Side-chain variation in a nanobody against a SirB1 domain protein

An arginine projecting from a helix marked the modelled binding site on the target, a SirB1 N-terminal domain-containing protein from Puniceicoccales. Around it lay other charged groups, a largely nonpolar helical patch and exposed loops. All structures described here were computed, and every effect on binding was judged from a prediction model's assessment of the interface rather than measured.

Target sequence: MRAELERLGPVGVSFLREAVLHPESSVGCAARELLESLTGGQPERVFRDFIRSFHYELETGVLLLDRVANPDVGMVDYERFLAEVSDRCRELLLHPSTAWEKCRILNRVIFGEYGFTGDMESFYDPRNSFLSEVVSRRRGIPISLSILYLLVADRCHLELSPIAFPGRFMVGCFLDADPFYIDVFEGGVFRGIEEIEEMLEPYQIELEPAVFAPCPVGEVLARCCRNLVNQYSREGDSDRVRLFTEYVNEFEAAYRLNDE

Starting nanobody: EVQLVESGGGLVQPGGSLTLSCAASGFTFSIASMAWYRQAPGKKRELVAGINVYGTTAYMDSVKGRFTISRDNAKNSVYLQMNSLRAEDTAVYYCAAGFSDDYFRPESMLYWGQGTLVTVSS

Predicted starting complex, target first:
Amino acid sequence: MRAELERLGPVGVSFLREAVLHPESSVGCAARELLESLTGGQPERVFRDFIRSFHYELETGVLLLDRVANPDVGMVDYERFLAEVSDRCRELLLHPSTAWEKCRILNRVIFGEYGFTGDMESFYDPRNSFLSEVVSRRRGIPISLSILYLLVADRCHLELSPIAFPGRFMVGCFLDADPFYIDVFEGGVFRGIEEIEEMLEPYQIELEPAVFAPCPVGEVLARCCRNLVNQYSREGDSDRVRLFTEYVNEFEAAYRLNDE
Amino acid sequence: EVQLVESGGGLVQPGGSLTLSCAASGFTFSIASMAWYRQAPGKKRELVAGINVYGTTAYMDSVKGRFTISRDNAKNSVYLQMNSLRAEDTAVYYCAAGFSDDYFRPESMLYWGQGTLVTVSS
Repeated sequence: MRAELERLGPVGVSFLREAVLHPESSVGCAARELLESLTGGQPERVFRDFIRSFHYELETGVLLLDRVANPDVGMVDYERFLAEVSDRCRELLLHPSTAWEKCRILNRVIFGEYGFTGDMESFYDPRNSFLSEVVSRRRGIPISLSILYLLVADRCHLELSPIAFPGRFMVGCFLDADPFYIDVFEGGVFRGIEEIEEMLEPYQIELEPAVFAPCPVGEVLARCCRNLVNQYSREGDSDRVRLFTEYVNEFEAAYRLNDE
Repeated sequence: EVQLVESGGGLVQPGGSLTLSCAASGFTFSIASMAWYRQAPGKKRELVAGINVYGTTAYMDSVKGRFTISRDNAKNSVYLQMNSLRAEDTAVYYCAAGFSDDYFRPESMLYWGQGTLVTVSS
């Protein structure tokens, strides 16, 4: 059982996509039944076991985190929505085109056609940290909008990276000679390193070179949990503060045990 | 109950040194971002230095090279080493804590200490 949960990541995503794309096939039906069996456990424990497995895949981790607060979220409906957005992007993509031109299309679809935007009025609302809530509300914070962008990009075969700039989580593209960053909280504005440094200067943040590199998936998920600690602390929800604090500690422990 | 207790303030001559300490309780220190702010009479509270859970630091320009922030998760404490003190460093210094991953804006801080007075005067 633990070994099966530890393998849920890559296998789970593959089965979800099969169940969505071929729901009437024998493989698609079996994939859905297997996924429901593997993910039917208590969401809080399932996510904890995922953290301890040290086998982090972004989409799997985000879905398991979402179920902690939203246990009734339908994985098939969730995958269907991402497929719909991605299909729209692929309809507009030109071949050949540069990574920059492809990201312009993703921006048009995600921020223009589907209306995703930053939640400036309720920035600390815990719903901004759960992807199902971001999807239903069309509102998020930099890290959750970046995750959405990355999940859509993956379905379009565009290899982008999460970038954990202090104060402004972004998406990075390193496919061409000159890297660029996508400011998802500002509707997908493209930014270079000098502009990011200027944006962060008023906040007196000392930037180390490592912050411009891709953020590991486990760190992305731990940052989501830390944001939830902050958000629930502001609401006075001590039980959820304790729960997400435990998850942050579990990520820390998992990295310590697997330090190479 | 969350508590942040500052200590180490006092009177010091220009060019002197002080070490401020902040002892934290009532929350999980190791997952919090910690910062020192200061407020002189009639002035706005301003960030002096901050340190997050990853070791990323921030310093106001006028203290870079003179002040060093550090943390000790085993002691639930954050420190501010202040060297080459100047008259304009005179202020009440506040320890603050938050869980935001982003930066050390005052509105991102959830918990504040009572403050410790630093006076730089001959």

Residues are numbered sequentially along each chain, without an antibody scheme. In the starting complex that arginine, Arg226, met all three binding loops of the nanobody: the backbone of Ile31 in CDR1, Tyr54 in CDR2 and Asp101 in CDR3. Each design was built on and compared with the baseline, the best sequence up to that point.

1. The first design carried G98V, at a CDR3 glycine that had no lasting contact with the target. The result was a large predicted gain, and it became the baseline. Val98 only grazed target Asn230 and Arg234, but the neighbouring Phe99 acquired a backbone hydrogen bond to Asn230. The backbone bond to Arg234 passed from binder Glu107 to Ser108, and Tyr54 came away from target Arg223. Since valine is much less flexible than glycine, it probably acted by shaping the loop.

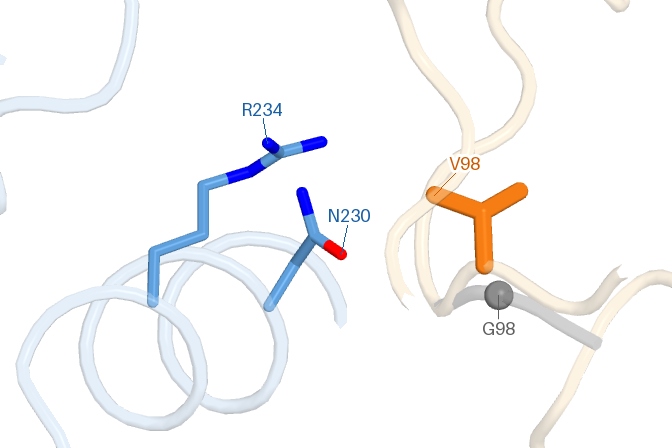
G98V beside target Asn230 and Arg234, with the old side chain in gray, the new one in orange and target residues in blue. The close-ups each come from a single predicted structure, whose polar contacts are dashed; the description keeps to bonds found in a majority of the models.

2. In N52T/F99Y/Y103F, Asn52 of CDR2 had lacked a steady partner, while in CDR3 Phe99 had lain against target Val229 and Asn230, and Tyr103 against Pro166, Gly167 and Ile205. The design ranked better, and all three changes were carried forward. Tyr99 kept the packing but lost the backbone bond, and neither Thr52 nor Phe103 held a contact. Instead, binder Phe104 settled on target Pro166 and Gly167, and Lys64 formed a salt bridge with target Glu206. This rearrangement may explain the gain, although no single change could be credited.

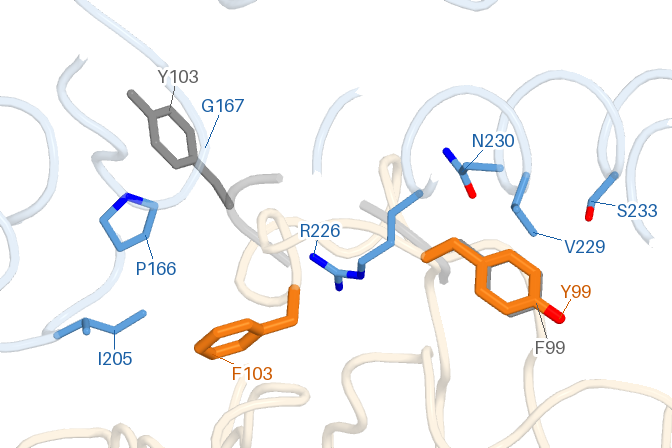
F99Y and Y103F, with target residues including Pro166, Gly167, Ile205, Val229 and Asn230.

3. D101P/F104I/L110Y altered three CDR3 residues. Asp101 had formed salt bridges with target Arg223 and Arg226, Phe104 had covered Pro166, Gly167, Leu200, Tyr203 and Ile205, and Leu110 had rested on Ser233 and Arg234. By the model, this design was far less likely to bind, and it was set aside. No reliable binding geometry emerged. Exchanging an acid between two arginines for a rigid, uncharged proline was a plausible cause, though the other changes may have contributed.

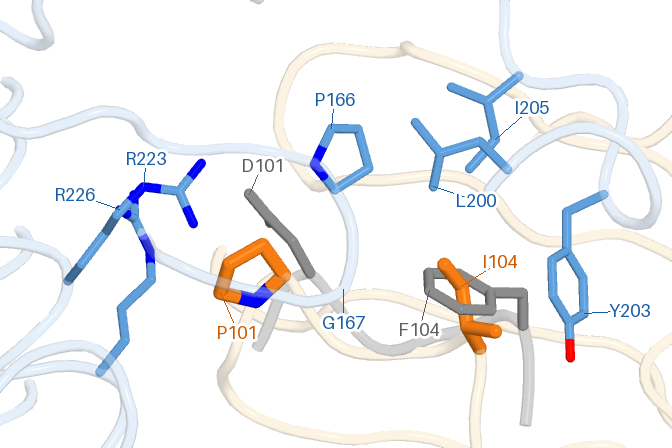
F104I and D101P, with target residues including Pro166, Tyr203, Ile205, Arg223 and Arg226.

4. The single change S33G replaced a CDR1 serine that had hydrogen-bonded to target Arg226. It was expected to hurt, and the baseline stood. Gly33 made no persistent contact. Although binder Tyr99 gained a backbone bond to target Asn230, Tyr54 and Phe104 lost their packing on target Glu219 and Leu200, respectively. A side chain here probably helped to support the loops around Arg226.

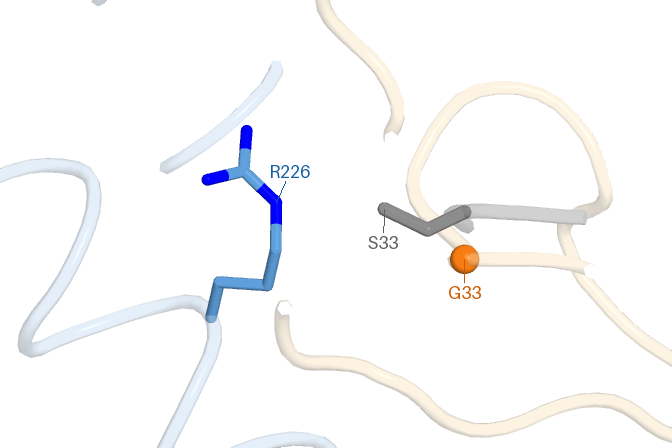
S33G next to target Arg226.

5. T56L/D101S/D102E involved Thr56 of CDR2, which had brushed target Glu208, the arginine-bound Asp101, and Asp102, which had lain on target Gly167. A large predicted loss followed, and none of the changes was kept. Ser101 made only glancing contacts and no salt bridges, Leu56 skimmed target Pro166 and Glu206, and Glu102 moved to target Phe123. New hydrogen bonds formed along CDR2, but Ile31 lost its backbone bond to target Arg226 and Phe104 shed some packing. The missing charge at position 101 seemed the likeliest explanation, although it was not tested alone.

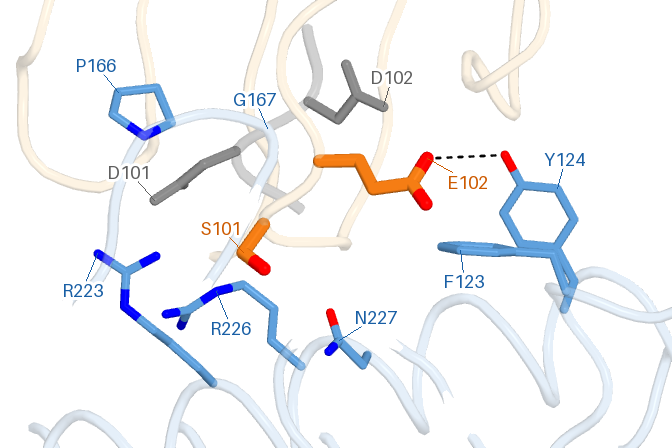
D101S and D102E, with target residues including Phe123, Gly167, Arg223, Arg226 and Asn227.

6. I31V shortened a CDR1 isoleucine that had packed against target Val229, Thr245 and Val248 while its backbone bonded to Arg226. The design ranked far worse, so isoleucine stayed. Val31 still reached Thr245 and Val248 but lost Val229 and the bond to Arg226, which now bonded to the backbone of binder Tyr99. Being one carbon smaller, valine apparently left this patch incompletely covered.

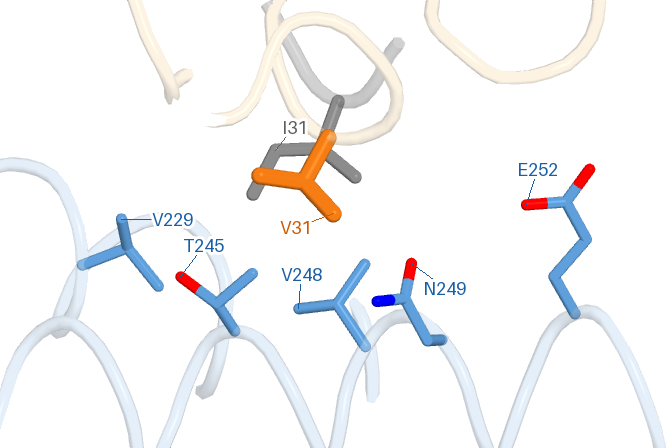
I31V among target Val229, Thr245, Val248, Asn249 and Glu252.

7. I31L/D101Y/S108R changed the same isoleucine, the salt-bridging aspartate and Ser108 of CDR3, which had made a backbone bond to target Arg234. The combination was expected to hurt severely and was discarded. The model could not place the nanobody with confidence, so no contacts could explain the result. Removing an acid and adding an arginine may have been unfavourable against an arginine-rich surface, and leucine's different branching may also have mattered.

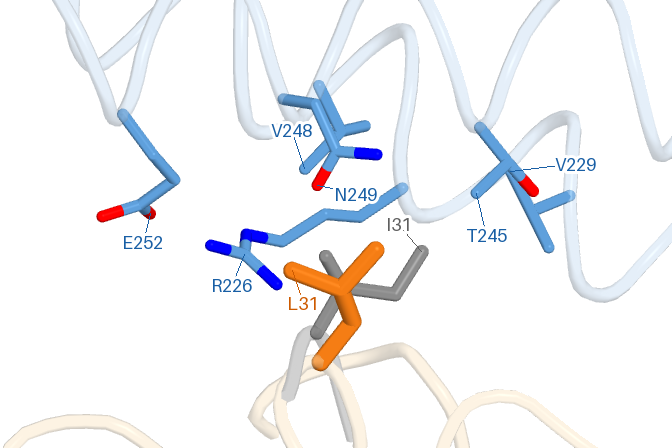
I31L, with target residues including Arg226, Val229, Thr245 and Val248.

8. Y99L placed an aliphatic side chain where the CDR3 tyrosine had rested on target Val229 and Asn230. The predicted loss was large, and the baseline was retained. Leu99 touched the same two residues, yet binder Tyr54, Asp102 and Phe104 lost their packing on target Glu219, Gly167 and Leu200, respectively. A flat aromatic ring may therefore have seated the wider interface in a way that leucine could not.

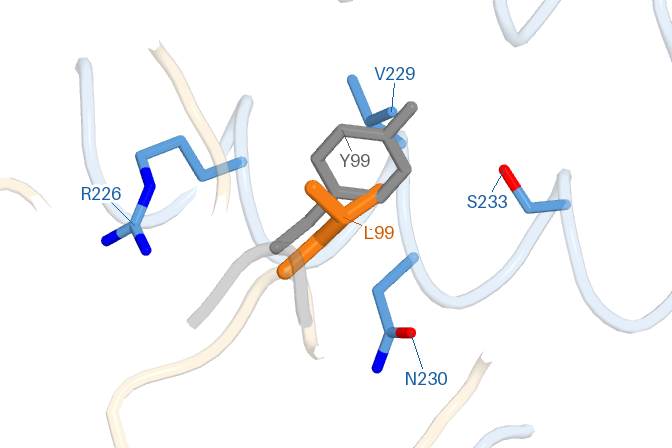
Y99L beside target Arg226, Val229, Asn230 and Ser233.

9. S33N/Y99F/F104L revisited the serine bonded to target Arg226, the tyrosine on Val229 and Asn230, and the phenylalanine spread over the patch around Pro166 and Tyr203. This design was more likely to bind, by the model, and became the baseline. Phe99 kept its packing and made backbone bonds to target Arg226 and Asn230, while binder Ser100 closed onto Asn230. In contrast, Asn33 only brushed Arg226, Leu104 retained just Tyr203, and Ile31 lost its backbone bond. Closer seating of CDR3 on the helix may have outweighed these losses, but the contribution of each change remained unresolved.

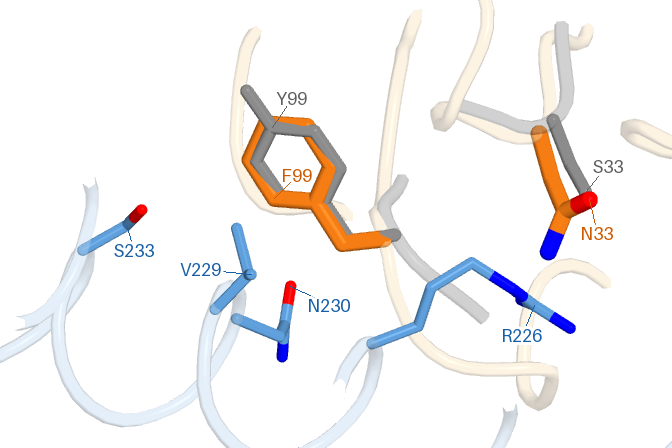
Y99F and S33N with target Arg226, Val229, Asn230 and Ser233.

10. Before the changes I31M/A58Y/L104V, Ile31 had covered target Val229, Thr245 and Val248, Ala58 of CDR2 had touched Ile205, and Leu104 had leaned on Tyr203. The design ranked far worse and was dropped. Tyr58 kept Ile205 and Val104 reached both Tyr203 and Ile205, but Met31 lost Val229, and Phe99 lost its backbone bond to target Arg226. Val229 had also been uncovered by I31V, which suggested a need for isoleucine's shape without excluding the other changes.

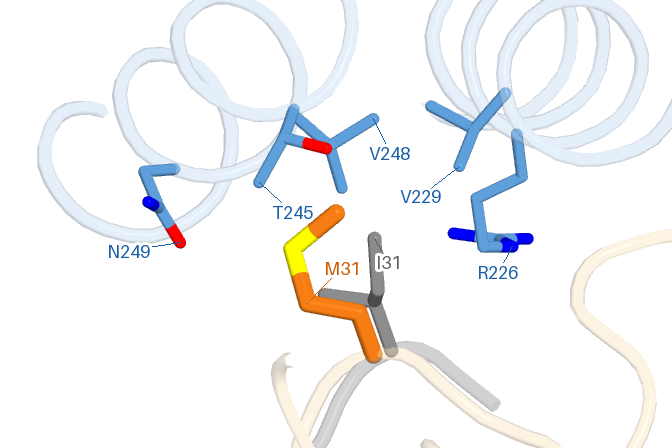
I31M among target Arg226, Val229, Thr245, Val248 and Asn249.

11. S100F/S108R/L110I lay wholly within CDR3. Ser100 had contacted target Asn230, Ser108 had hydrogen-bonded to Tyr124 and Arg234, and Leu110 had packed against Ser233 and Arg234. The model judged binding far less likely, leaving the baseline in place. It gave no dependable complex, so any explanation was tentative: two bulky replacements for serine may have crowded the interface, with Arg108 also bringing a like charge close to target Arg234.

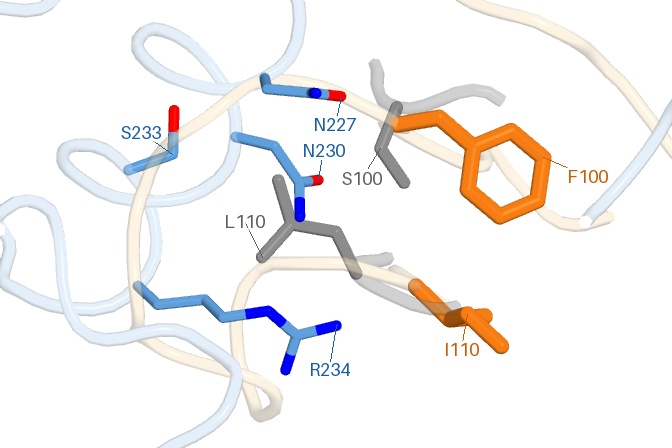
S100F and L110I laid onto the baseline's pose, with target Asn227, Asn230, Ser233 and Arg234.

12. In V98S/S100T/M109L, again in CDR3, Val98 and Met109 had made light contact with target Asn230 and Arg234, respectively, and Ser100 had sat against Asn230. The outcome was a predicted loss, and the changes were not adopted. Contacts were nearly the same, with Thr100 additionally reaching target Asn227, and did not explain the result. A role for Val98 in shaping the loop would fit both this design and the first.

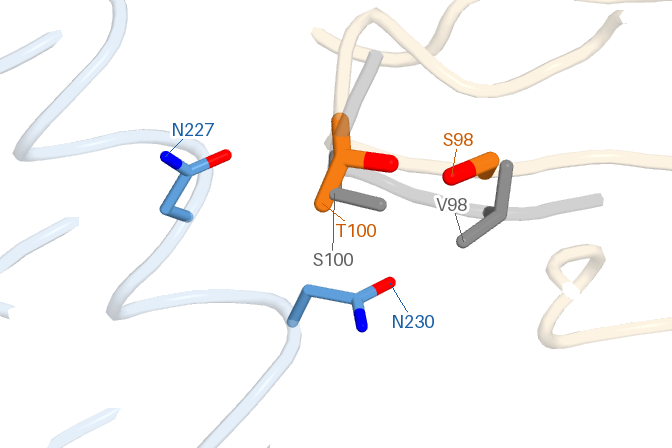
S100T and V98S beside target Asn227 and Asn230.

13. Y54G/E107L/L110F replaced the CDR2 tyrosine that had lain along target Glu219 and Arg223 and hydrogen-bonded to Arg226. In CDR3, Glu107 had grazed target Tyr124 and Arg234, and Leu110 had covered Ser233 and Arg234. These changes were expected to hurt greatly, and the baseline held. No trustworthy arrangement of the two proteins was obtained. Losing both the ring and the hydroxyl of Tyr54 was a reasonable explanation, but it could not be separated from the removal of an acid or the added bulk at position 110.

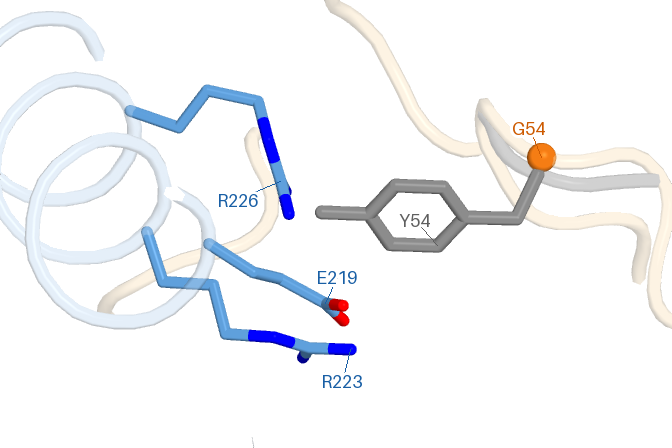
Y54G laid onto the baseline's pose, with target Glu219, Arg223 and Arg226.

14. T28I/Y59F/R105S made one change in each loop. Thr28 had rested on target Thr245, Tyr59 had shared a backbone-to-backbone hydrogen bond with Tyr203, and Arg105 had just reached that same residue. The design ranked worse and was not kept. Ile28 preserved its contact, but Ser105 had no steady partner, and Phe59 lost the bond and merely skirted target Gln204 and Glu206. Because phenylalanine can make the same backbone bond, this edge of the interface had presumably shifted.

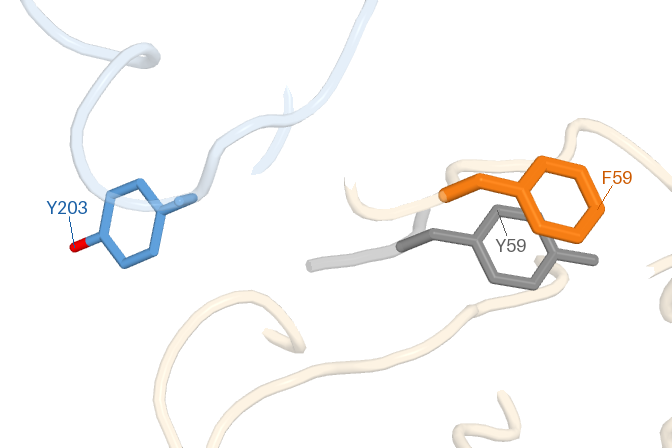
Y59F next to target Tyr203.

Design 9 was the best overall and ranked far better than the starting nanobody. It differed from the start by S33N/N52T/G98V/Y103F/F104L, position 99 having returned to phenylalanine, and its interface was predicted with confidence.

Final nanobody: EVQLVESGGGLVQPGGSLTLSCAASGFTFSIANMAWYRQAPGKKRELVAGITVYGTTAYMDSVKGRFTISRDNAKNSVYLQMNSLRAEDTAVYYCAAVFSDDFLRPESMLYWGQGTLVTVSS

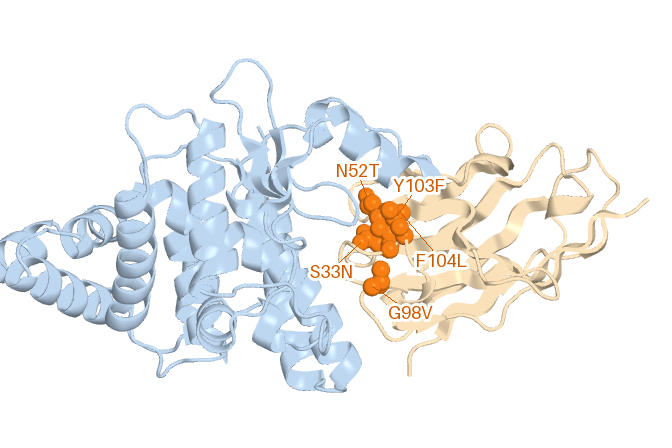
The whole final complex, with the target in pale blue, the binder in pale orange and side chains that differ from the start as orange spheres.

Taken together, the predictions favoured a binder organised around target Arg226. On the nanobody, this meant an aspartate at 101 to pair with target Arg223 and Arg226, and a tyrosine at 54 to add packing and a hydrogen bond, although both were varied only in combination. Single changes gave firmer support for isoleucine at 31 over target Val229, Thr245 and Val248, an aromatic ring at 99 over Val229 and Asn230, and valine at 98, probably to shape CDR3.

At the margins, the favoured nanobody had a small polar residue at 33, serines at 100 and 108, leucines at 104 and 110, and a backbone bond from Tyr59 to target Tyr203. The predictions argued against glycine at 33 or 98, a shorter side chain at 31 and leucine at 99. With less certainty about the individual changes, they also disfavoured removing the charge at 101 or the ring at 54, and adding bulk or positive charge near target Asn230 and Arg234.